# An antibody Fv against a bacterial regulatory protein

A glutamate on a helix of the target, a bacterial regulatory protein, faced the light chain of the starting antibody Fv. Around it lay two aspartates and a small hydrophobic patch. All structures here were predicted, and the binding outcomes were computed from them rather than measured.

Target: MTIYYVYTTLYCMSPKKKLERTIYNRIRVLRTERDMSRAQLAELVDVNPQTIGALERGDHSPSLDLALRICDVFNLPIEAIFSRIPFTPLTAASLTQGA

Starting Fv: VH: DVQLQESGPGLVKPSQSLSLTCTVTGYSISSVVLWNWIRQFPGNELEWMGYILNGRIIKYNPSLKSRISITRDTSKNQFFLQLNPVTTEDTATYYCARGLLKTFLFDYWGQGTLVTVSA VL: DIKMTQSPSLMSASPGEKVTMTCSASSSVDFFYWYQQKPRSSPKPWIYLASNLASGVPARFSGSGSGTSYSLTISSMEAEDAATYYCQQLKDRLFTFGAGTKLEIK

In silico complex, binder last:
């Protein structure tokens, strides 16, 4: 009985934002390092500039397809741009691993 | 310095395939920039045909989408245009050009190669 | 698709004259450019992002405009400025050129 109620409660709980994990990104850092406007990045990845802004602020998570297109623009693996944990500042360990 | 040079046949028959090569020197084609094909018709009208970015992001002019393919070979530092099938209306001077990622400016152009489509 | 209309299609100017040519778009564009082309040569970058001079472009050239209306101005015509000038836009992943303005020296 107790286990059954717990499973039923979990399945009924679905406010989308409350269940989503935070996905951190470096889009703003990488874009600005390359002197690229939001509009320029948006053009390359086929979205509105407002979508780039929302991603940078963390208001939305990208689809997998959009995330991969962003990775292609920066020529970086997805782990370099998106993470489930906060990005650390660029350190010697992080830079030396990229050899 | 950066140079782009088009090569390929100058004469192609209707219904066949047009294949052009852009050879890039002084700059790596693996760099994150736009590698474009642009053509100029006998009446001097310019038409952007498409670009390839990083080998994986490819965009074509919708007017050509069923006929055009742009690819690259990083080992030869070259990128390619294929247009199939062609008609006499595809007669033009074909340019390859580098597009800057920051501005989308076409800053380096090849000298152009004339392709005539004629029976 | 955005249609680019350059005006005039052909013009002449004497040395020292101020020259202005225009390019209009059927709807607002995101990015705007000018290219210069001389006979038997490839186009050259001339003005980018509406108002910035490309490398090597003389200071007598300027670009202006926004939205649907853009212009290229030469403050004082020189013989070497005789060429065809193409406007070009980028919006919605499509690069579109105008038909060109041919500028001749009188």
């Amino acid at each position: 009985m107790t286990i059954y109620y717990v499973y039923t409660t979990l399945y009924c709980m679905s406010p989308k934002k409350k269940l989503e994990r935070t996905i951190y990104n470096r889009i703003r850092v990488l874009r600005t390092e390359r002197d690229m406007s939001r509009a320029q990045l948006a053009e390359l990845v086929d979205v509105n500039p407002q979508t780039i802004g929302a991603l940078e602020r963390g208001d939305h998570s990208p689809s997998l397809d959009l995330a991969l297109r962003i990775c292609d623009v920066f020529n970086l693996p997805i782990e370099a741009i998106f993470s489930r944990i906060p990005f650390t500042p660029l350190t010697a360990a992080s830079l030396t691993q990229g050899a | 310095d950066v140079q782009l040079q088009e090569s390929g046949p100058g004469l192609v028959k209707p219904s066949q395939s047009l294949s052009l090569t852009c050879t890039v020197t002084g700059y790596s084609i693996s760099s994150v920039v736009l590698w474009n094909w642009i053509r100029q018709f006998p009446g001097n009208e310019l038409e952007w045909m498409g670009y390839i970015l990083n080998g994986r992001i490819i965009k074509y002019n919708p007017s050509l989408k069923s006929r055009i393919s742009i690819t690259r070979d990083t080992s030869k530092n070259q990128f390619f245009l294929q247009l199939n099938p062609v008609t006499t209306e595809d007669t033009a001077t074909y340019y390859c050009a580098r597009g800057l990622l920051k501005t989308f400016l076409f800053d380096y152009w090849g000298q152009g190669t004339l392709v005539t489509v004629s029976a | 698709d955005i249609k680019m209309t350059q005006s005039p299609s052909l013009m002449s100017a004497s040395p020292g004259e101020k020259v202005t040519m225009t390019c209009s778009a059927s709807s607002s564009v995101d990015f705007f450019y000018w290219y210069q082309q001389k006979p038997r040569s490839s186009p050259k970058p001339w003005i980018y992002l509406a108002s910035n001079l490309a490398s090597g472009v003389p200071a007598r050239f300027s670009g202006s405009g926004s939205g649907t209306s853009y212009s290229l101005t030469i403050s004082s015509m020189e013989a070497e400025d005789a060429a065809t000038y193409y406007c070009q836009q980028l919006k919605d992943r499509l690069f579109t050129f105008g038909a060109g303005t041919k500028l001749e020296i009188k």

Numbering is sequential along each chain. Antibody residues are marked VH or VL, and unmarked residues belong to the target. Each candidate was compared with the template, the best design up to that point.

## The loops around Glu43 and Gln40

The first candidate carried VL L90N/L94M in CDR-L3, where VL Leu90 packed against Glu43 and VL Leu94 grazed it. Predicted affinity was lower. No reliable complex emerged, perhaps because a polar asparagine covered the glutamate's aliphatic stem poorly.

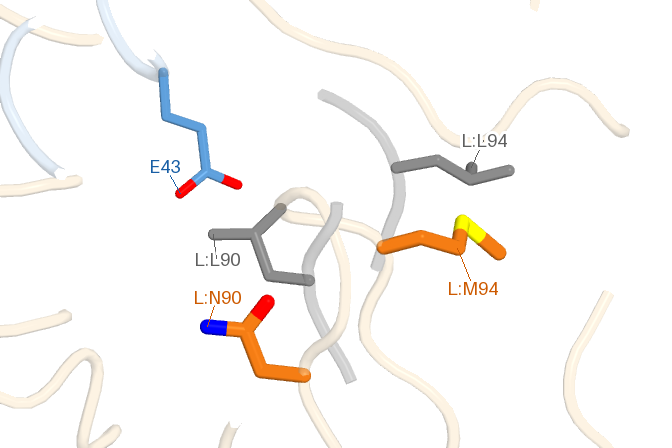
VL L90N/L94M beside Glu43, with old side chains in gray, new ones in orange and target residues in blue. Each close-up shows one of several predicted models, with close polar atoms joined by dashes; the text goes by what most predictions agree on, which may be fewer bonds.

VL L90Y/R93K changed the same leucine along with VL Arg93, which salt-bridged Asp46 and made a backbone hydrogen bond with Glu43. The pair was predicted to diminish binding, and the pose became uncertain. Lysine preserves the charge, so tyrosine's bulk was the likelier problem.

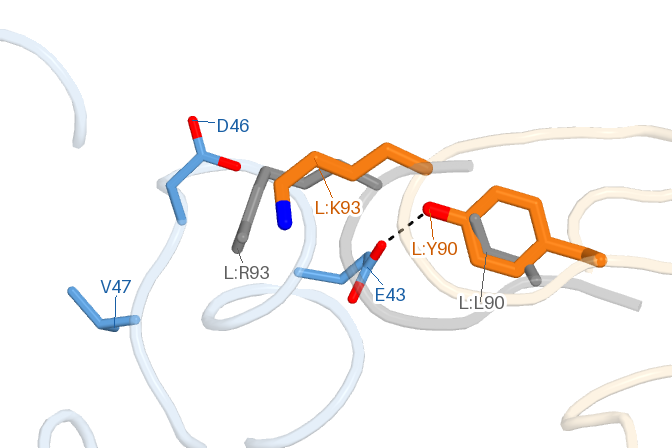
VL L90Y/R93K near Glu43, Asp46 and Val47.

VH T103S with VL D92N altered residues that only brushed Gln40 and Glu43, respectively. Predicted affinity rose, and this candidate became the template. Both contacts stayed marginal. Removing a negative charge near Glu43 may have helped, although the swaps were not separated.

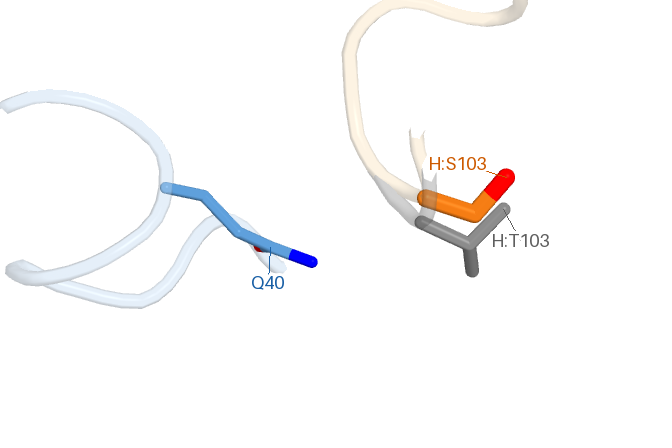
VH T103S beside Gln40.

## The heavy chain from Asp72 to Met36

VH N54L/I57E/L101E replaced an asparagine hydrogen-bonded to the Asp72 backbone, an isoleucine packed on Asp72, and a leucine resting on Met36 and Leu44. Predicted affinity fell sharply, leaving no dependable pose. The swaps plausibly removed a hydrogen bond while setting carboxylates against both an acid and a nonpolar patch.

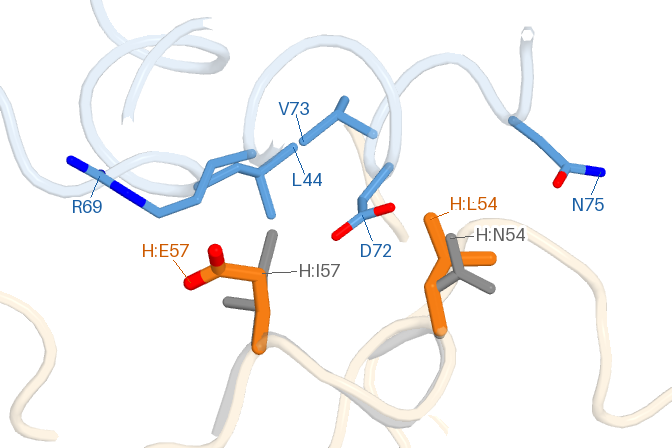
VH N54L/I57E with Leu44, Arg69, Asp72, Val73 and Asn75.

In VH R56Q/I57F with VL L90I, both original VH residues lay against Asp72, and the VL leucine against Glu43. The combination was predicted to diminish binding greatly. The model could not place the Fv confidently; lost positive charge and altered side-chain shapes were both possible causes.

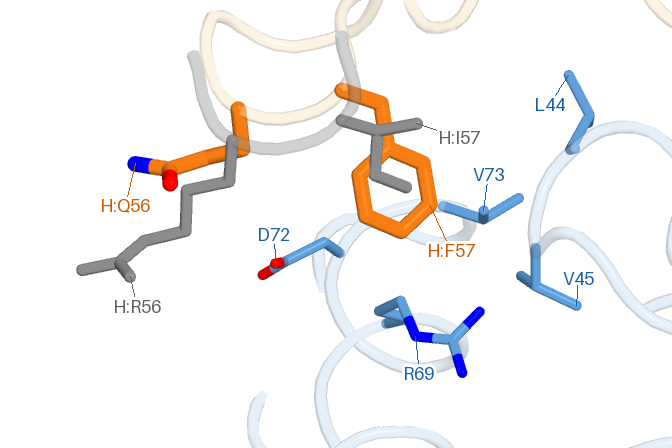
VH R56Q/I57F near Arg69, Asp72 and Val73.

VH V32T/L101G/S103T with VL N92D undid the two retained swaps. It also changed VH Val32, packed on Asn75, and VH Leu101, on Met36 and Leu44. Predicted affinity dropped, and docking was unresolved. Glycine presumably left the hydrophobic patch uncovered, while the restored aspartate may have repelled Glu43.

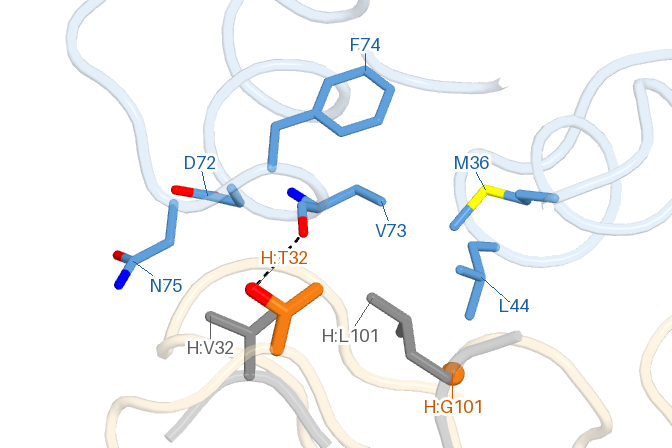
VH V32T/L101G with Met36, Leu44 and Asn75.

## The surface from Ala39 to Val73

Next came VH L34P/L53I with VL F31Y/N92Y. VL Phe31 packed on Ala39 and Gln40, whereas the VH leucines skimmed Leu44 (VH Leu53 also Val73) and VL Asn92 skimmed Glu43. This candidate had lower predicted affinity.

VL Tyr31 hardly reached Gln40, VH Pro34 had no steady contact, and packing on Met36, Gln40 and Glu43 was lost elsewhere. A new salt bridge from VL Arg93 to Glu43 and a backbone hydrogen bond between VH Arg56 and Asp72 apparently did not compensate.

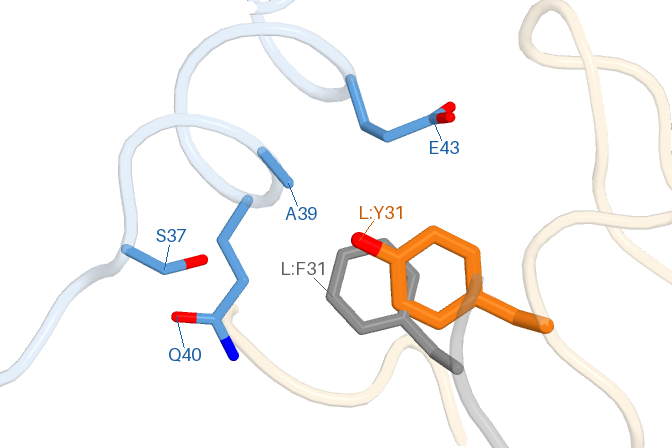
VL F31Y near Ser37, Ala39, Gln40 and Glu43.

VH I57G/K59F/S103N with VL F31L removed the isoleucine on Asp72 and the ring on Ala39 and Gln40. In the template, VH Lys59 only grazed Glu43, Leu44 and Asp46, and VH Ser103 grazed Gln40. A large loss of predicted affinity followed. No credible pose remained, possibly because packing was reduced at two separate places.

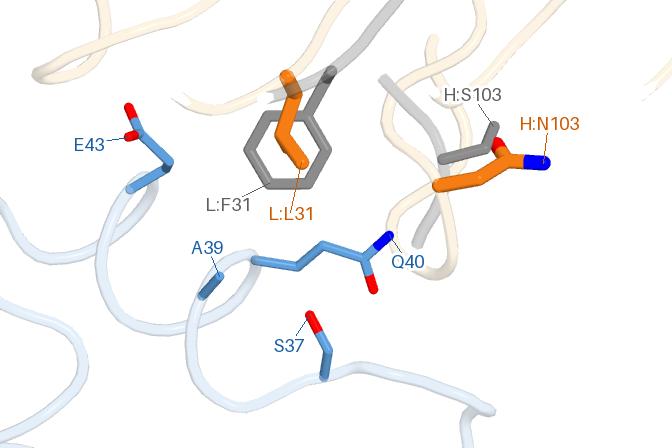
VL F31L and VH S103N near Ala39, Gln40 and Glu43.

VH L53I/R56T/L101I with VL L49Y changed the arginine on Asp72, the leucine on Met36 and Leu44, and two leucines lightly touching Leu44 and Val73 (VH) or Gln40 (VL). These swaps were predicted to weaken binding, with no clear docking arrangement. Three β-branched replacements may have fitted poorly, and threonine also gave up the charge.

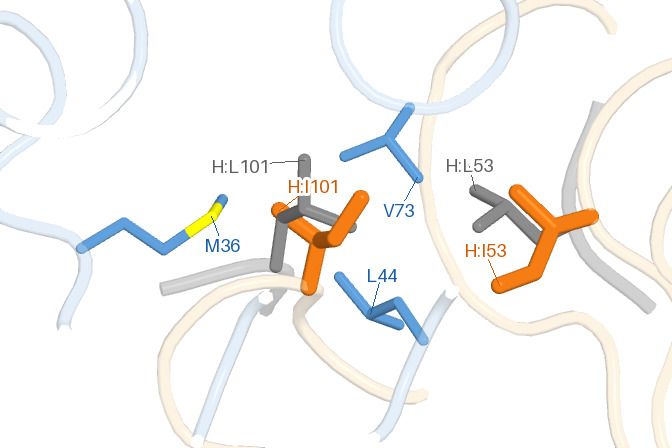
VH L53I/L101I with Met36, Leu44 and Val73.

In VH V32S/F104L with VL D30S, the valine had packed on Asn75 and the phenylalanine on Gln40, Glu43 and Leu44. VL Asp30, close to Glu43 at the start, had no steady contact in the template. The set was predicted to boost binding and was carried forward.

VH Leu104 packed on Leu44, and VH Ser32 lightly touched Val73, Phe74 and Asn75. Elsewhere, VH Leu34 and VH Leu53 now packed on Leu44 and Val73, respectively. Smaller side chains may have let the heavy chain settle closer, and losing an acid may also have contributed.

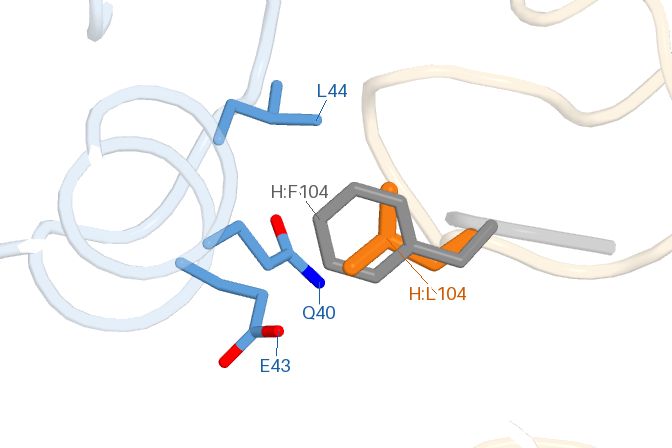
VH F104L with Gln40, Glu43 and Leu44.

## The rim and the Asn75 edge

VH I29V/S30A/G99A with VL L94Q involved little direct contact: only VH Ser30, at Asn75, and VL Leu94, at Glu43, even brushed the target. Predicted affinity was higher, making this the new template. None of the new residues made steady contact, and VH Leu104 shifted its packing from Leu44 to Gln40. The contacts did not explain the gain.

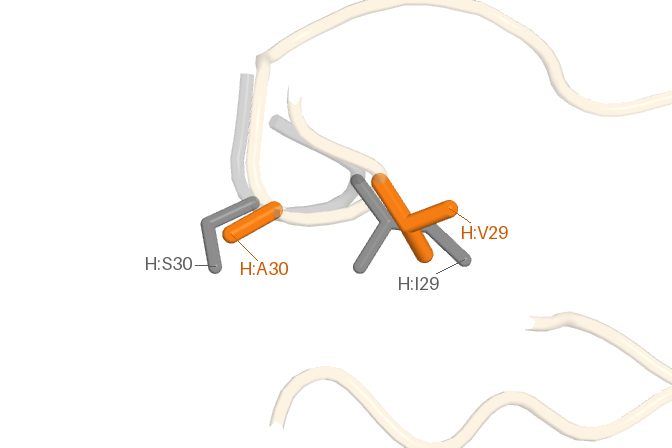
VH I29V/S30A, with no target residue close enough to be drawn.

VH S32G/N54Y/L104N replaced the serine near Val73 and Asn75, the leucine on Gln40, and VH Asn54, which now hydrogen-bonded to the backbone of Asp72 and Val73 and packed on Asn75. Predicted affinity was much lower. The pose was indeterminate, and tyrosine was probably too large to reproduce the amide's close bonds.

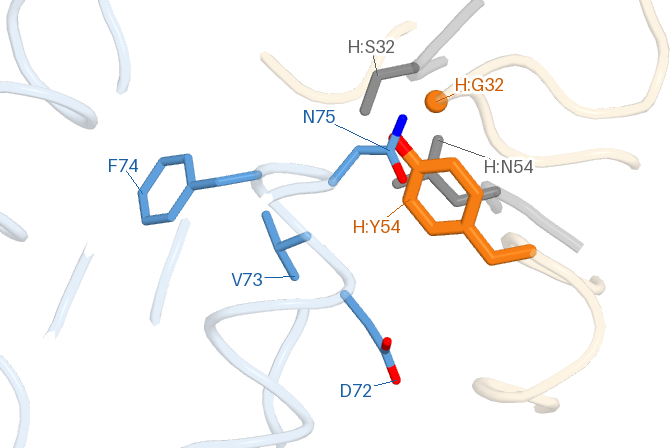
VH S32G/N54Y with Asp72, Val73, Phe74 and Asn75.

## Packing at Gln40 and Leu44

VH S103T with VL F31Y added a methyl to the serine skirting Gln40 and a hydroxyl to the ring now spanning Ala39, Gln40 and Glu43. The pair was predicted to diminish binding markedly, and no trustworthy complex formed. The starting design had docked with this threonine, which cast suspicion on the hydroxyl, although an earlier tyrosine candidate had kept a pose.

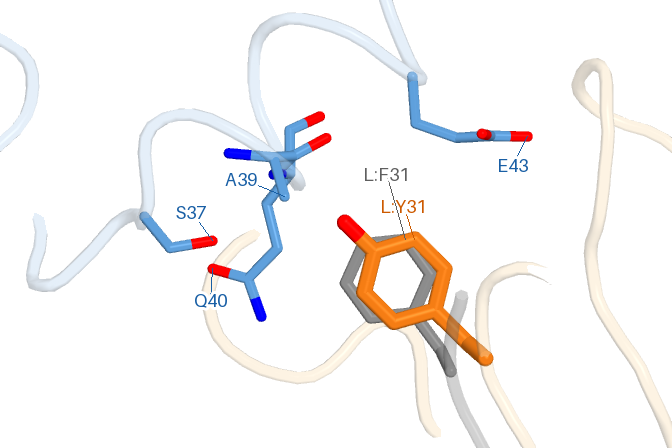
VL F31Y with Ser37, Ala39, Gln40 and Glu43.

VH L53S/L101G shortened the leucine on Val73 and the one on Met36 and Leu44. Predicted affinity declined steeply. Docking was no longer well defined, consistent with a loss of nonpolar cover over the patch.

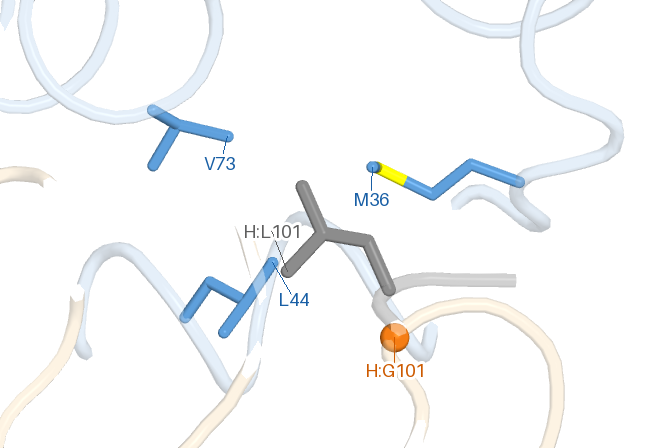
VH L101G with Met36, Leu44 and Val73.

## The acidic flanks and their neighbors

VH R56H with VL F31Y/L90Y/R93Y replaced the arginines salt-bridged to Asp72 and Asp46, the former also hydrogen-bonded to Asn75, and two residues packed on Glu43. The result was a far lower predicted affinity, without a convincing pose. Neither histidine nor tyrosine was likely to sustain those bridges, and three tyrosines may have crowded Glu43.

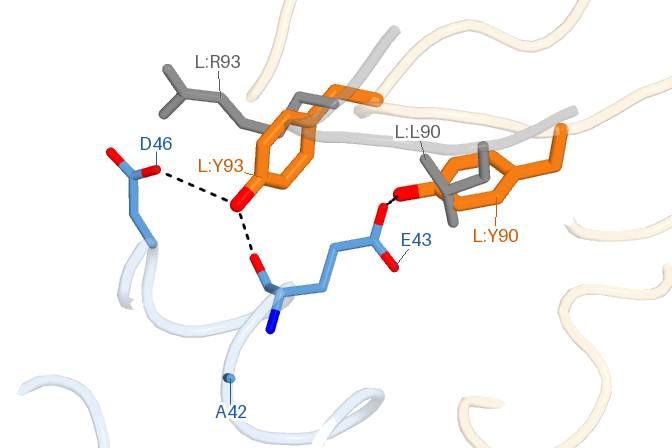
VL L90Y/R93Y near Ala42, Glu43 and Asp46.

VH S103A with VL L49F/N92S/R93K changed two marginal neighbors of Gln40 and two residues making backbone hydrogen bonds with Glu43, including the arginine paired with Asp46. Predicted affinity went down. Yet both hydrogen bonds and the salt bridge persisted, and VH Leu101 gained a backbone hydrogen bond with Gln40, so the contacts left the decline unexplained.

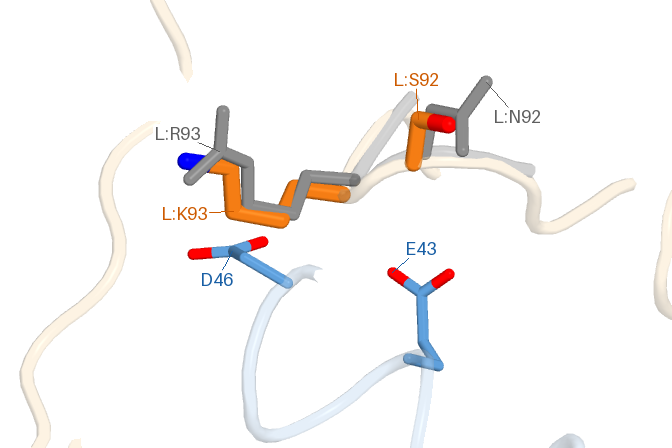
VL N92S/R93K with Glu43 and Asp46.

VH N54D/S103R with VL F31L altered the amide bonded to Asp72 and Val73, the serine beside Gln40, and the ring over Ala39, Gln40 and Glu43. Binding was predicted to weaken severely, and the Fv's placement was uncertain. An aspartate side chain cannot donate hydrogen bonds to backbone carbonyls and might repel Asp72, while leucine offers less surface than phenylalanine.

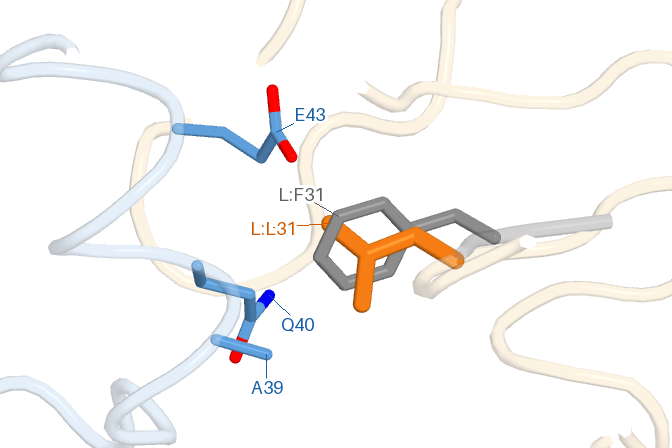
VL F31L with Ala39, Gln40 and Glu43.

VH L53F/R56Y/I57V/L101I reshaped the residues packed on Val73, Asp72, Met36 and Leu44, including the arginine bridging to Asp72. Predicted affinity was substantially lower. No confident model resulted, suggesting that hydrophobicity could not stand in for the original shapes and charge.

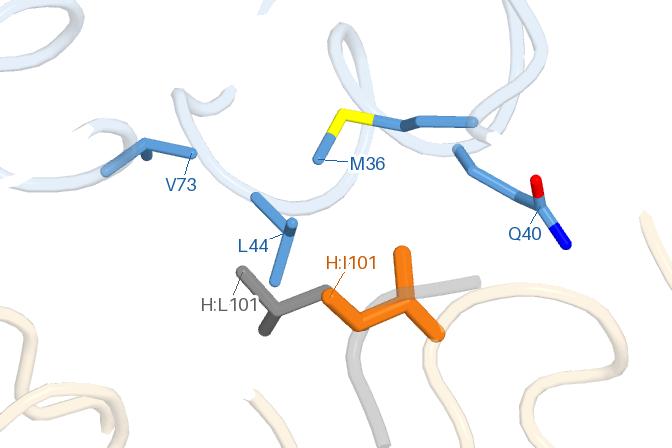
VH L101I with Met36, Gln40, Leu44 and Val73.

## The whole interface

The best design carried VH I29V/S30A/V32S/G99A/T103S/F104L and VL D30S/D92N/L94Q. Its predicted affinity was far higher than that of the starting Fv, and its modelled interface was moderately confident.

Final Fv: VH: DVQLQESGPGLVKPSQSLSLTCTVTGYSVASSVLWNWIRQFPGNELEWMGYILNGRIIKYNPSLKSRISITRDTSKNQFFLQLNPVTTEDTATYYCARALLKSLLFDYWGQGTLVTVSA VL: DIKMTQSPSLMSASPGEKVTMTCSASSSVSFFYWYQQKPRSSPKPWIYLASNLASGVPARFSGSGSGTSYSLTISSMEAEDAATYYCQQLKNRQFTFGAGTKLEIK

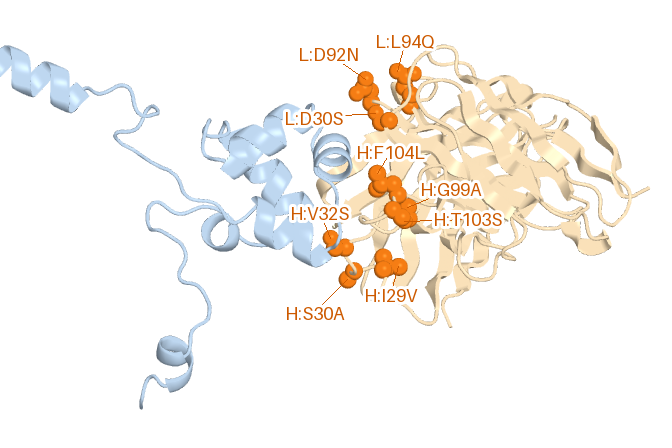
The final complex, with the target in pale blue, the Fv in pale orange and side chains that differ from the start as orange spheres.

Because swaps were always combined, individual preferences remained inferences. The predictions favored positive charges opposite both aspartates, with VH Arg56 at Asp72 and VL Arg93 at Asp46, and a neutral amide, VH Asn54, against the backbone of Asp72 and Val73. They favored aliphatic cover for Met36, Leu44 and Val73 from VH Leu34, Leu53, Ile57 and Leu101.

Along Ala39, Gln40 and Glu43, the preferred partners were VL Phe31, VL Leu90 and VH Leu104, with VH Lys102 reaching Asp35 and Gln40. Small or neutral residues suited VH positions 32 and 103 and VL positions 30 and 92. The predictions argued against acids near Glu43 or Asp72, tyrosines in place of closely packed residues, and shortened or polar side chains over the hydrophobic patch.